# Antibody changes at a helical face of a bacterial globin

An arginine stands among the aromatic side chains on one helical face of the target, a globin from Propionibacteriaceae. The binder is an antibody Fv whose heavy-chain loops surround this arginine in the starting model.

Target sequence: MLGTADAYDAQSYFDKVGGHDTFAKLIGVFFDGVKDDPELLAMYSHDMVGAEERLLQFFEQYWGGPMTYSRTRGAPRLKMRHMPYKVTPRMRDHWLGCMHRAVTSVELPAEEEFWMRDYIERAADFLVNADE

Starting Fv: VH: QVQLVQSGAEVKKPGASVKVSCKGSGYTFKFFAIHWVRQAPGQRLEWIGEILTGDGLTKYNQKFKGRVTLTVDISASTAYMELSSLRSEDTAVYYCARDLVRRDKLRALDIWGQGTLVTVSS VL: DVVMTQSPLSLPVTPGEPASISCRSSQSLLDSDGNTQLNWYLQKPGQSPQLLIYGVSNRASGVPDRFSGSGSGTDFTLKISRVEAEDVGVYYCMQSLQTPYTFGQGTKVEIK

Structure prediction before any mutation:
Amino acid sequence: MLGTADAYDAQSYFDKVGGHDTFAKLIGVFFDGVKDDPELLAMYSHDMVGAEERLLQFFEQYWGGPMTYSRTRGAPRLKMRHMPYKVTPRMRDHWLGCMHRAVTSVELPAEEEFWMRDYIERAADFLVNADE
Amino acid sequence: QVQLVQSGAEVKKPGASVKVSCKGSGYTFKFFAIHWVRQAPGQRLEWIGEILTGDGLTKYNQKFKGRVTLTVDISASTAYMELSSLRSEDTAVYYCARDLVRRDKLRALDIWGQGTLVTVSS
Amino acid sequence: DVVMTQSPLSLPVTPGEPASISCRSSQSLLDSDGNTQLNWYLQKPGQSPQLLIYGVSNRASGVPDRFSGSGSGTDFTLKISRVEAEDVGVYYCMQSLQTPYTFGQGTKVEIK
């Protein structure tokens, strides 16, 4: 199914895919991949537990779940908080590899999978802040 | 059904700022990026920047960096473009446009607003 | 920036005749996924641009099949098999491979 002009009810996404348990698995598998990727591991090594918690809260909120991220981290300076590191095109590709594998692992319905993969690719491109 | 409706024409003096709005309807606003493109009289179309409406991430044409700010109000399904330090060369029609979302990752601007004429004159 | 160059810049046509517009990019528009990020827009007099063709050869919804796109790498062509009066306006090619996205100069198609 290709992306369509028909409205998708984004507020229902979180519950439709299984809520917290699905997102916790998604982010957990992502960080398992990070641990196996020396370049990404170096980027996250100082506070991996905190990074996992922040990313989980952000994804849950983005997809219609709890507003915990905004409540605990303040107004939307999300760009600066998501990118504490130099993010090169190479680092983006490694990040995307881990994230796409994580999306596969949670077995989303086809439409929800499409919107998730589209978002992570676009967001990753926007967060590149350094040349190689 | 799917449409982008922009705010009305503006007349500004050099040095002022202008803020143009773009309201989306008939689709899931946060899932599509909004682009801004302008066209000065008799000139080609010129890309200004884009915003991921769901989280506010932006990319700008370097030509406008420092003078343009793209923002979004998700609850109002509305994107904004603010251009500061206006000059006569900024006289143009400003368009918002929606980024086409496709599985094959082809990128294009499939829905355009009606355009907003901004005139900068002393 | 990727430079997009169109020719001709002015194209007077007789209704019922074919028309062909060339677009050349300063670099290949092929991306790492195997897609070529070249699009065509029509701006009718007094109107916003409208998408005609995306990804070189795909017609946007509602676009008549007399419009076709072709090309690869750096050379692209938009063809109108039988020009109609409603086809008048300025045609732009656009690359969506890398920011800033850039447009050609435009080709003004008009009835002679």
């Amino acid at each position: 199914m290709l992306g369509t002009a028909d409205a998708y009810d984004a507020q229902s996404y979180f519950d439709k895919v299984g809520g917290h348990d699905t997102f916790a698995k998604l982010i957990g598998v992502f960080f398992d991949g990070v641990k196996d990727d020396p370049e990404l591991l170096a980027m996250y090594s100082h506070d991996m537990v905190g990074a996992e918690e922040r990313l989980l809260q952000f994804f849950e909120q983005y997809w219609g779940g709890p507003m915990t991220y905004s409540r605990t981290r303040g107004a939307p300076r999300l760009k600066m908080r998501h990118m504490p590191y130099k993010v090169t095109p190479r680092m983006r590709d490694h990040w995307l590899g881990c994230m796409h594998r994580a999306v596969t692992s949670v077995e989303l319905p086809a439409e929800e999978e499409f919107w998730m993969r589209d978002y992570i690719e676009r967001a990753a491109d926007f967060l590149v802040n350094a040349d190689e | 059904q799917v449409q982008l409706v922009q705010s009305g024409a503006e007349v500004k003096k050099p040095g002022a700022s202008v803020k143009v709005s773009c309201k989306g309807s008939g689709y899931t606003f946060k899932f599509f990026a909004i682009h801004w493109v302008r066209q000065a009289p008799g000139q080609r179309l010129e890309w200004i920047g884009e915003i991921l409406t769901g989280d506010g991430l932006t990319k700008y044409n370097q030509k406008f960096k420092g003078r343009v700010t793209l923002t979004v109000d998700i609850s109002a399904s509305t994107a904004y473009m603010e251009l500061s330090s206006l000059r006569s060369e900024d006289t143009a029609v400003y368009y918002c446009a929606r980024d086409l979302v496709r599985r094959d990752k082809l990128r294009a601007l499939d829905i355009w607003g009606q355009g907003t004429l901004v005139t900068v004159s002393s | 920036d990727v430079v997009m160059t169109q020719s001709p810049l002015s194209l007077p046509v007789t209704p019922g005749e074919p028309a062909s517009i060339s677009c050349r990019s300063s670099q290949s528009l092929l991306d790492s996924d195997g897609n070529t990020q070249l699009n065509w827009y029509l701006q009718k007099p007094g109107q916003s641009p409208q998408l005609l063709i995306y990804g070189v050869s795909n017609r946007a919804s509602g676009v008549p099949d007399r419009f076709s796109g072709s090309g690869s790498g750096t050379d692209f062509t938009l063809k109108i098999s039988r020009v109609e009066a409603e086809d008048v306006g300025v045609y732009y090619c656009m690359q969506s491979l890398q920011t800033p996205y850039t447009f050609g100069q435009g080709t003004k198609v008009e009835i002679k």

All structures and binding outcomes here are computational estimates, and none has been measured. Binder residues carry H: for the heavy chain or L: for the light chain, while target residues have no prefix. Numbering runs sequentially along each chain and follows no antibody scheme. Each trial modifies the incumbent, the best design so far, and is compared with it.

## CDR-H1 and CDR-H2 around R122

Trial 1 makes H:A33→N + H:L52→F, and the predicted effect is positive. The alanine only grazes R122, whereas the asparagine's amide hydrogen-bonds to it. H:F52 keeps the leucine's contacts with R122, A123 and F126, and its larger ring also reaches Y119.

The pose shifts too: H:K59 gains a salt bridge to D125, while H:D99 loses its bridge to R122 and H:D55 its hydrogen bond to Y119. Either change could be responsible for the gain, and both pass into the new incumbent.

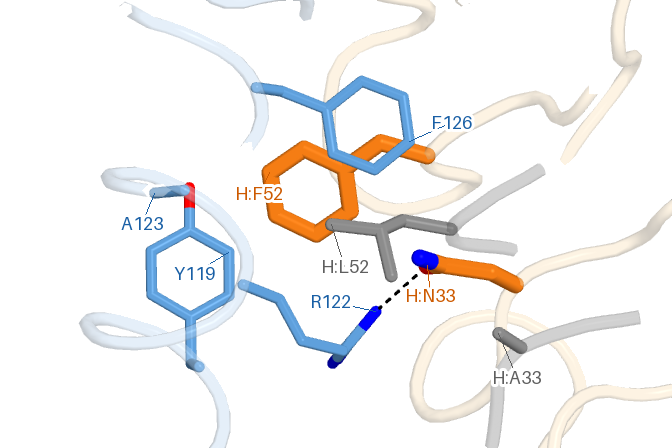
H:A33→N + H:L52→F beside Y119, R122, A123 and F126, with old side chains in gray, new ones in orange and target residues in blue. Here and below, any dashes link polar atoms that lie close in one sampled model; the description keeps to bonds found in a majority of the models.

## CDR-H3 near F114, CDR-H2 from F58 to F126

Trial 2, H:R102→M, is predicted to bind much more weakly. The arginine only brushes F114, yet with methionine the antibody cannot be placed reliably on the target. Losing the charge may matter, but so slight a contact does not explain the result.

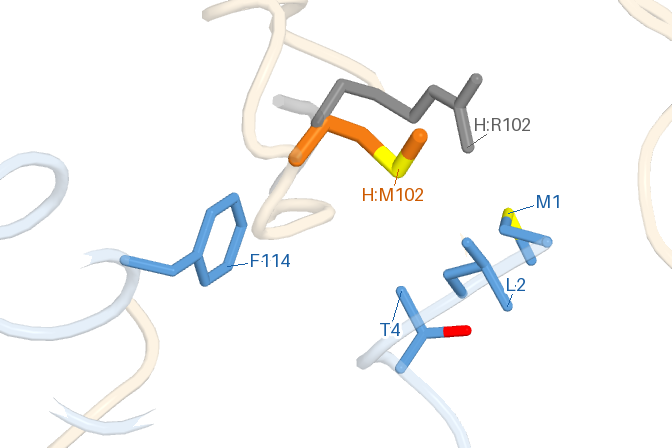
H:R102→M with M1, L2, T4 and F114.

In trial 3, H:G54→R has a strongly negative predicted effect. The glycine sits at the edge of contact with F58, Y62 and Y119, and the variant has no dependable binding geometry. A long, charged side chain probably fits poorly against these rings, or the loop may need glycine's backbone freedom.

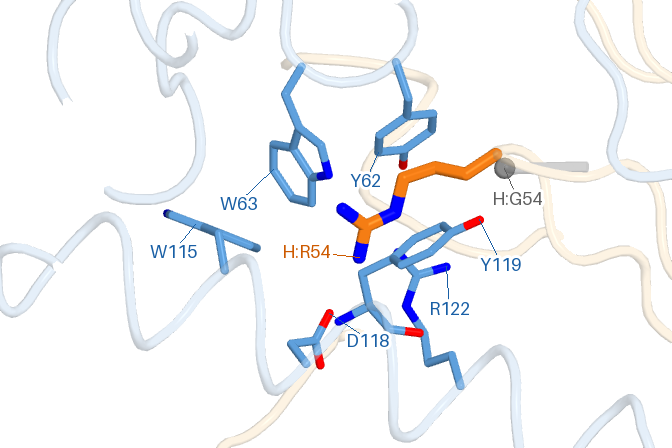
H:G54→R laid onto the incumbent's pose, near Y62, W63, W115, Y119 and R122.

Trial 4 combines H:R102→M + H:R103→T and is predicted to bind far more weakly. In the incumbent, H:R103 rests against F114 and H:R102 skims it; the variant's placement is uncertain. The methionine is already harmful alone, so this says little about the threonine.

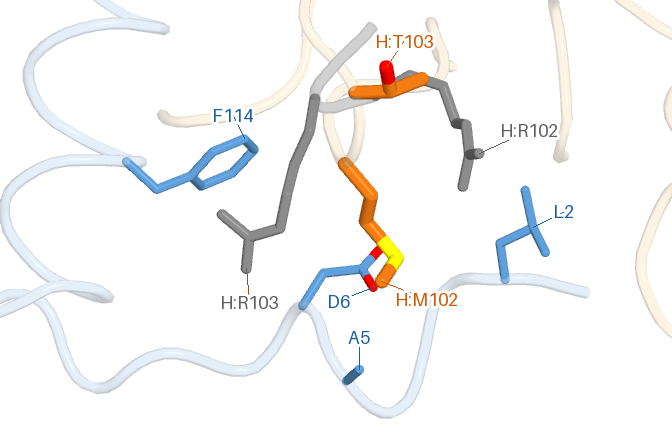
H:R102→M + H:R103→T laid onto the incumbent's pose, near L2, A5, D6 and F114.

For trial 5, H:K59→F + H:R102→W, the predicted effect is strongly negative. The lysine lies against D125, F126 and N129 and forms a salt bridge with D125, which phenylalanine cannot do. No trustworthy pose emerges, and the cost of that bridge cannot be separated from the cost of replacing H:R102 beside F114.

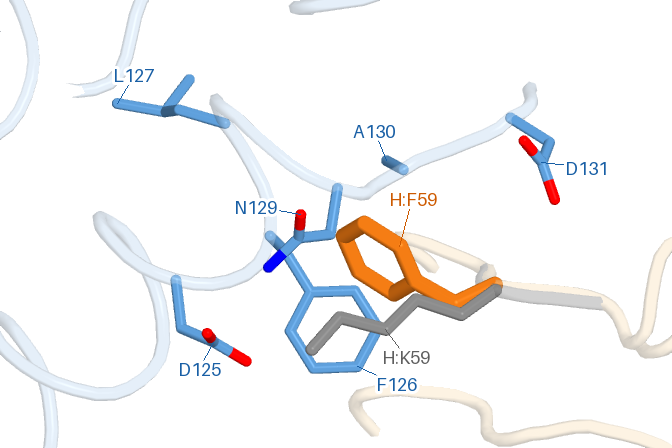
H:K59→F laid onto the incumbent's pose, near D125, F126 and N129.

Trial 6 brings H:D55→L + H:R103→T, and the design is predicted to bind more tightly. The aspartate lies against R77 and L78, while the leucine settles on F58 and A123, a nonpolar patch that suits a hydrocarbon side chain. H:T103 keeps the arginine's contact with F114. The new leucine packing is a plausible cause, though this trial does not isolate it. Both changes are carried forward.

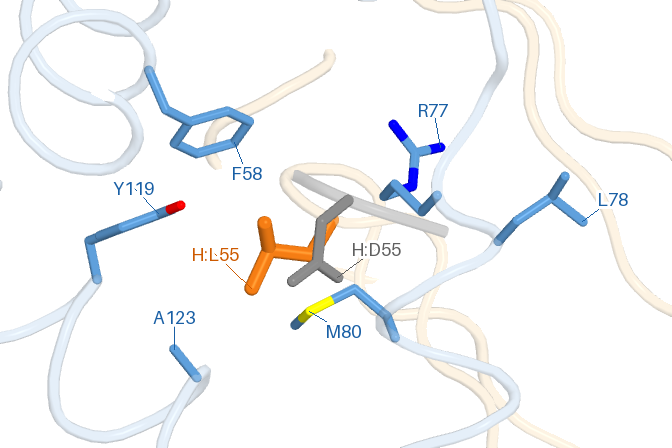
H:D55→L among F58, R77, L78, Y119 and A123.

## The Y8 loop and the aromatic face

Trial 7 tests H:F31→W + H:K59→W, with a strongly negative predicted effect. H:F31 nestles among Y8, A10, W63 and W115, while H:K59 pairs with D125 and leans on F126. The variant finds no convincing orientation. Tryptophan may crowd the first site and cannot supply the charge at the second.

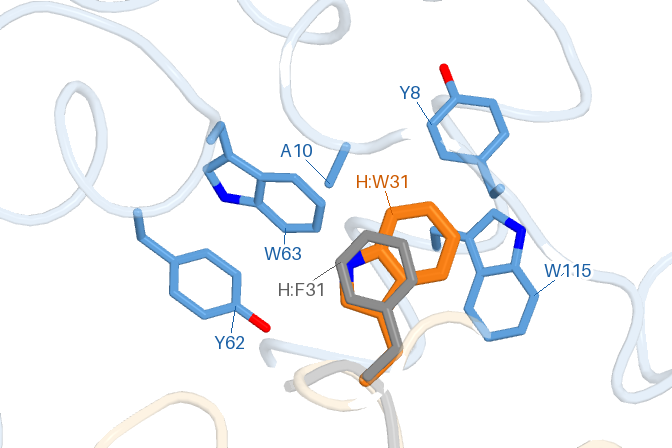
H:F31→W among Y8, A10, Y62, W63 and W115.

With H:T28→L, trial 8 is predicted to bind much more weakly. The threonine hydrogen-bonds to the backbone of Y8. Leucine touches Y8 but has no hydroxyl to make that bond. Elsewhere, H:F31 gains a backbone hydrogen bond to R122 and H:N33 loses its packing there. Nonpolar contact appears to be a poor substitute for a polar link to this loop.

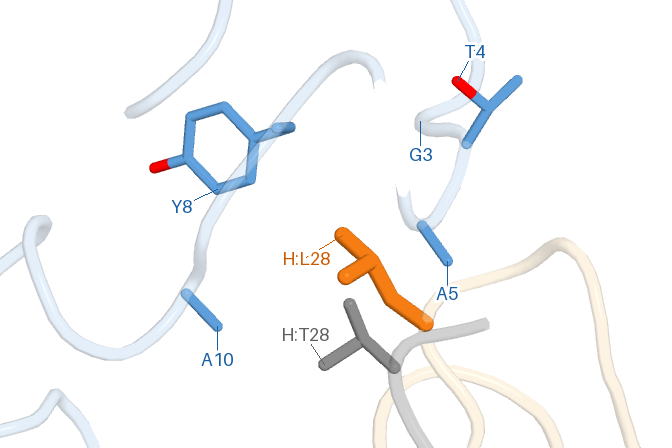
H:T28→L near T4, A5, Y8 and A10.

Trial 9 makes H:N33→D + H:L55→W, and the predicted effect is negative. The aspartate turns a hydrogen bond with R122 into a salt bridge and also touches F126. The tryptophan keeps the leucine's F58 and A123 contacts, adds L78, W95, Y119 and L127, and hydrogen-bonds to Y119. However, H:K59 loses its bridge to D125. That loss, or the cost of burying charge and bulk, may outweigh the richer local contacts.

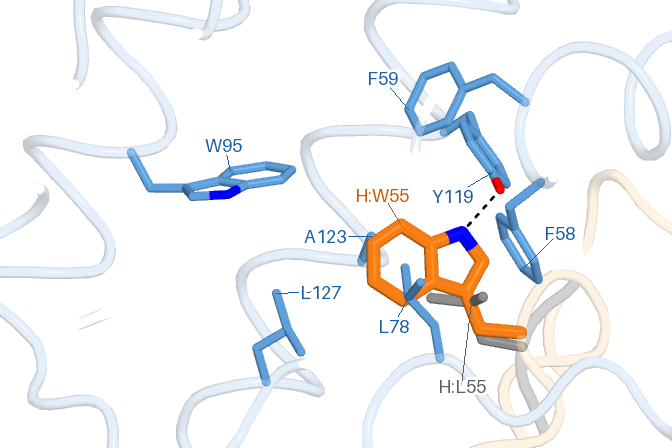
H:L55→W among F58, L78, W95, Y119, A123 and L127.

Trial 10, H:F52→L + H:R98→Y, is predicted to bind far more weakly. It removes the ring that lies against Y119, R122, A123 and F126, along with the arginine that forms a salt bridge to D6. The resulting pose is unreliable. Since the starting design docks with leucine at H:52, suspicion falls more on the tyrosine, without proof.

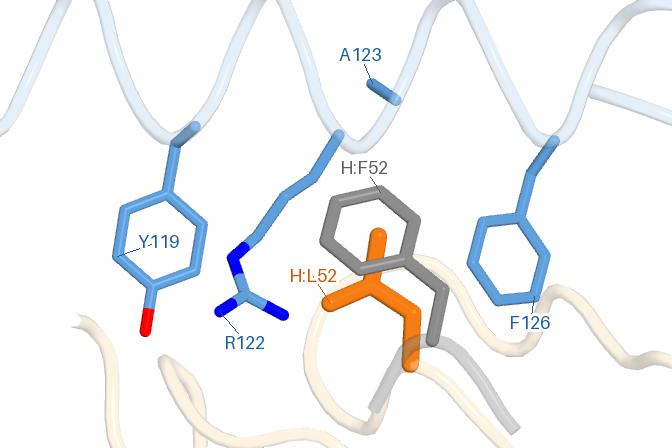
H:F52→L beside Y119, R122, A123 and F126.

The predicted effect of H:G54→L in trial 11 is strongly negative. Glycine's light contact with F58, Y62 and Y119 gives way to a poorly defined complex. A nonpolar side chain fares as badly as the charged one, which points to limited room or backbone shape as the likely constraint.

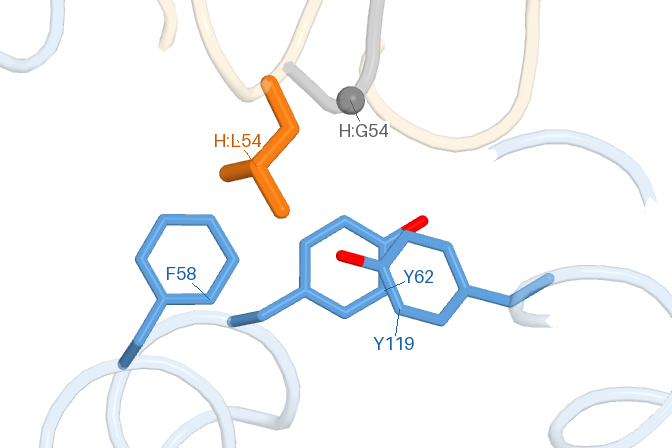
H:G54→L beside F58, Y62 and Y119.

## Along the helix from F114 to F126

Trial 12 makes H:K59→Y and is predicted to bind much more weakly. Tyrosine gives up the D125 salt bridge and scarcely reaches F126. The disturbance spreads: H:N33 loses its hydrogen bond to R122, H:V2 its contact with D6, and H:F32 its contact with A5. This isolated change suggests that lysine's charge and flexible stem help seat the antibody, consistent with the phenylalanine and tryptophan variants.

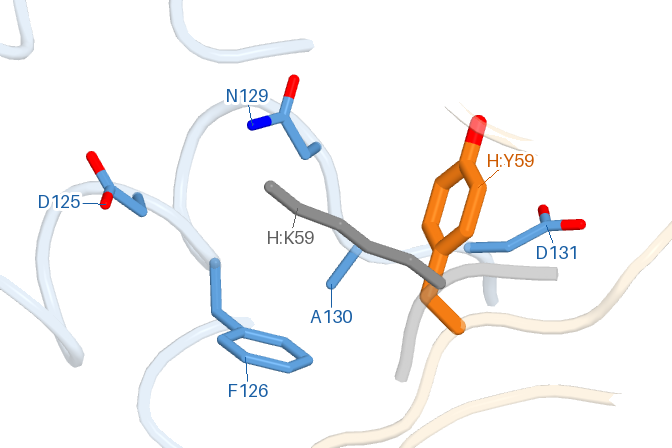
H:K59→Y near D125, F126 and N129.

In trial 13, H:T103→R + L:Q98→L leaves predicted binding essentially unchanged. Arginine rests on F114 as threonine does, and neither side chain at L:98 has a lasting contact with the target. H:N33 loses its packing against R122. The incumbent stays, and the apparent tolerance at H:103 hints that H:L55 supplies the gain in trial 6.

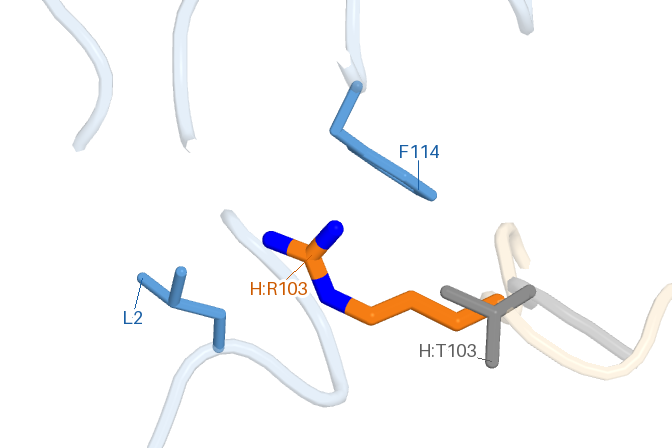
H:T103→R near L2 and F114.

Trial 14 pairs H:N33→W + H:R98→Y, for a strongly negative predicted effect. Bulky rings replace the polar partners of R122 and D6, and the model no longer settles on a binding mode. Both trials containing H:Y98 end this way, but crowding by tryptophan beside R122 could also contribute here.

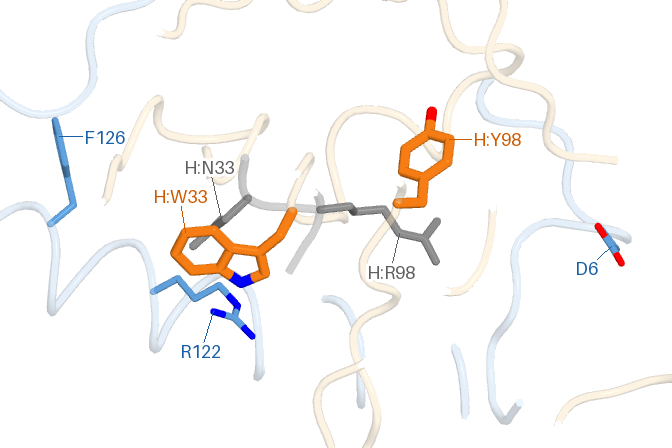
H:N33→W + H:R98→Y with D6, R122 and F126.

## CDR-H3 and CDR-H1 between Y8 and R122

Trial 15, H:L100→R, is predicted to bind more tightly. The leucine hardly meets R122, whereas the new residue hydrogen-bonds to it through its backbone. H:F31 also gains a backbone bond to R122, H:F32 trades contact with A5 for R122, and H:N33 moves its packing from R122 to F126. H:L55 loses contact with A123.

A backbone bond does not require arginine, and leucine makes one in the starting design. The benefit is therefore probably indirect, perhaps through how the loops sit around R122. This design becomes the incumbent.

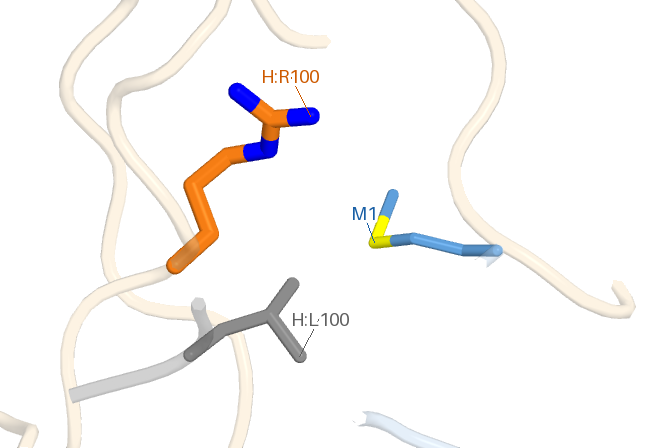
H:L100→R with the target's M1.

For trial 16, H:F31→G + H:D99→S, the predicted effect is strongly negative. Glycine removes the ring lodged among Y8, A10, W63 and W115. Serine removes the charge of H:D99, which in this incumbent again forms a salt bridge with R122. The variant cannot be positioned with any certainty, and either loss could account for that.

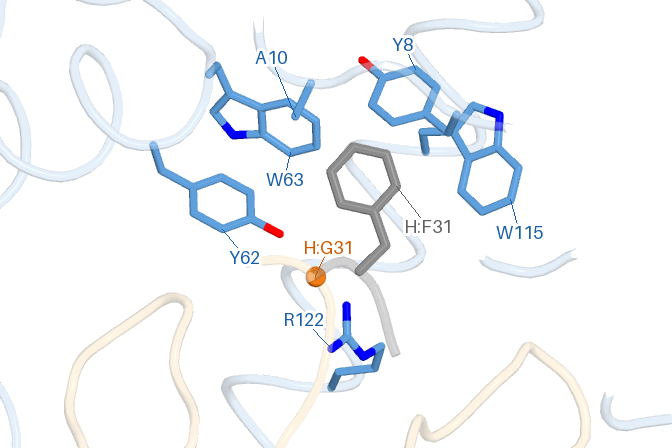
H:F31→G among Y8, A10, W63, W115 and R122.

Trial 17 makes H:Y27→S + H:T103→I and is predicted to bind far more weakly. The tyrosine only grazes A7, while the serine hydrogen-bonds to the backbone of Y8 and A10. Isoleucine keeps the F114 contact but exchanges D118 for R117, and L:S32 gains a hydrogen bond to R92.

Against these gains, H:T28 trades its bond to Y8 for simple packing, H:F32 leaves R122, and H:N33 leaves F126. The new bonds seem not to repay the disturbed contacts, though neither change can be blamed alone.

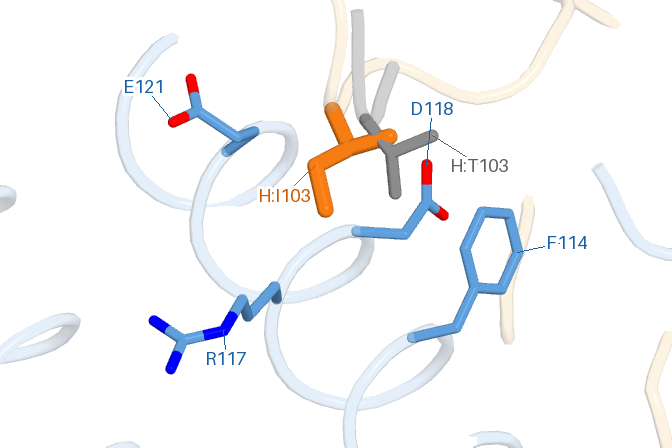
H:T103→I beside F114, R117, D118 and E121.

## The whole interface

The best design is the one from trial 15. It carries H:A33→N + H:L52→F + H:D55→L + H:L100→R + H:R103→T, has a confidently modelled interface, and is predicted to bind far more tightly than the start.

Final Fv: VH: QVQLVQSGAEVKKPGASVKVSCKGSGYTFKFFNIHWVRQAPGQRLEWIGEIFTGLGLTKYNQKFKGRVTLTVDISASTAYMELSSLRSEDTAVYYCARDRVRTDKLRALDIWGQGTLVTVSS VL: DVVMTQSPLSLPVTPGEPASISCRSSQSLLDSDGNTQLNWYLQKPGQSPQLLIYGVSNRASGVPDRFSGSGSGTDFTLKISRVEAEDVGVYYCMQSLQTPYTFGQGTKVEIK

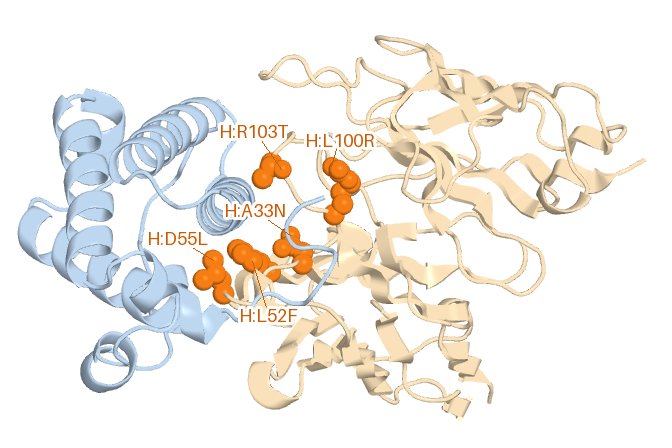
The final complex, with the target in pale blue, the binder in pale orange and side chains that differ from the start as orange spheres.

The predictions favor a binder that surrounds R122 with polar partners and covers the neighboring rings with nonpolar side chains. R122 meets a compact amide at H:33, a carboxylate at H:99 and the backbone at H:31 and H:100, where arginine is preferred to leucine. Phenylalanine at H:31 fits among Y8, W63 and W115, and phenylalanine at H:52 spans Y119 and F126. Leucine at H:55 covers F58, Y62 and Y119. Much of this evidence comes from paired changes, so individual contributions remain uncertain.

At the edges, the predictions favor keeping threonine at H:28 for the Y8 backbone and glycine at H:54. They also favor lysine at H:59, which in the final model bonds to the backbone of D125, and arginine at H:102, which now forms a salt bridge with D125. Arginine at H:98 is probably worth retaining, while H:103 appears to accept threonine or arginine against F114.

The predictions disfavor bulk at H:54, aromatic rings at H:59, and nonpolar replacements at H:28 and H:102. Extra local contacts are no sure gain when they come at the expense of the polar links to Y8 and D125.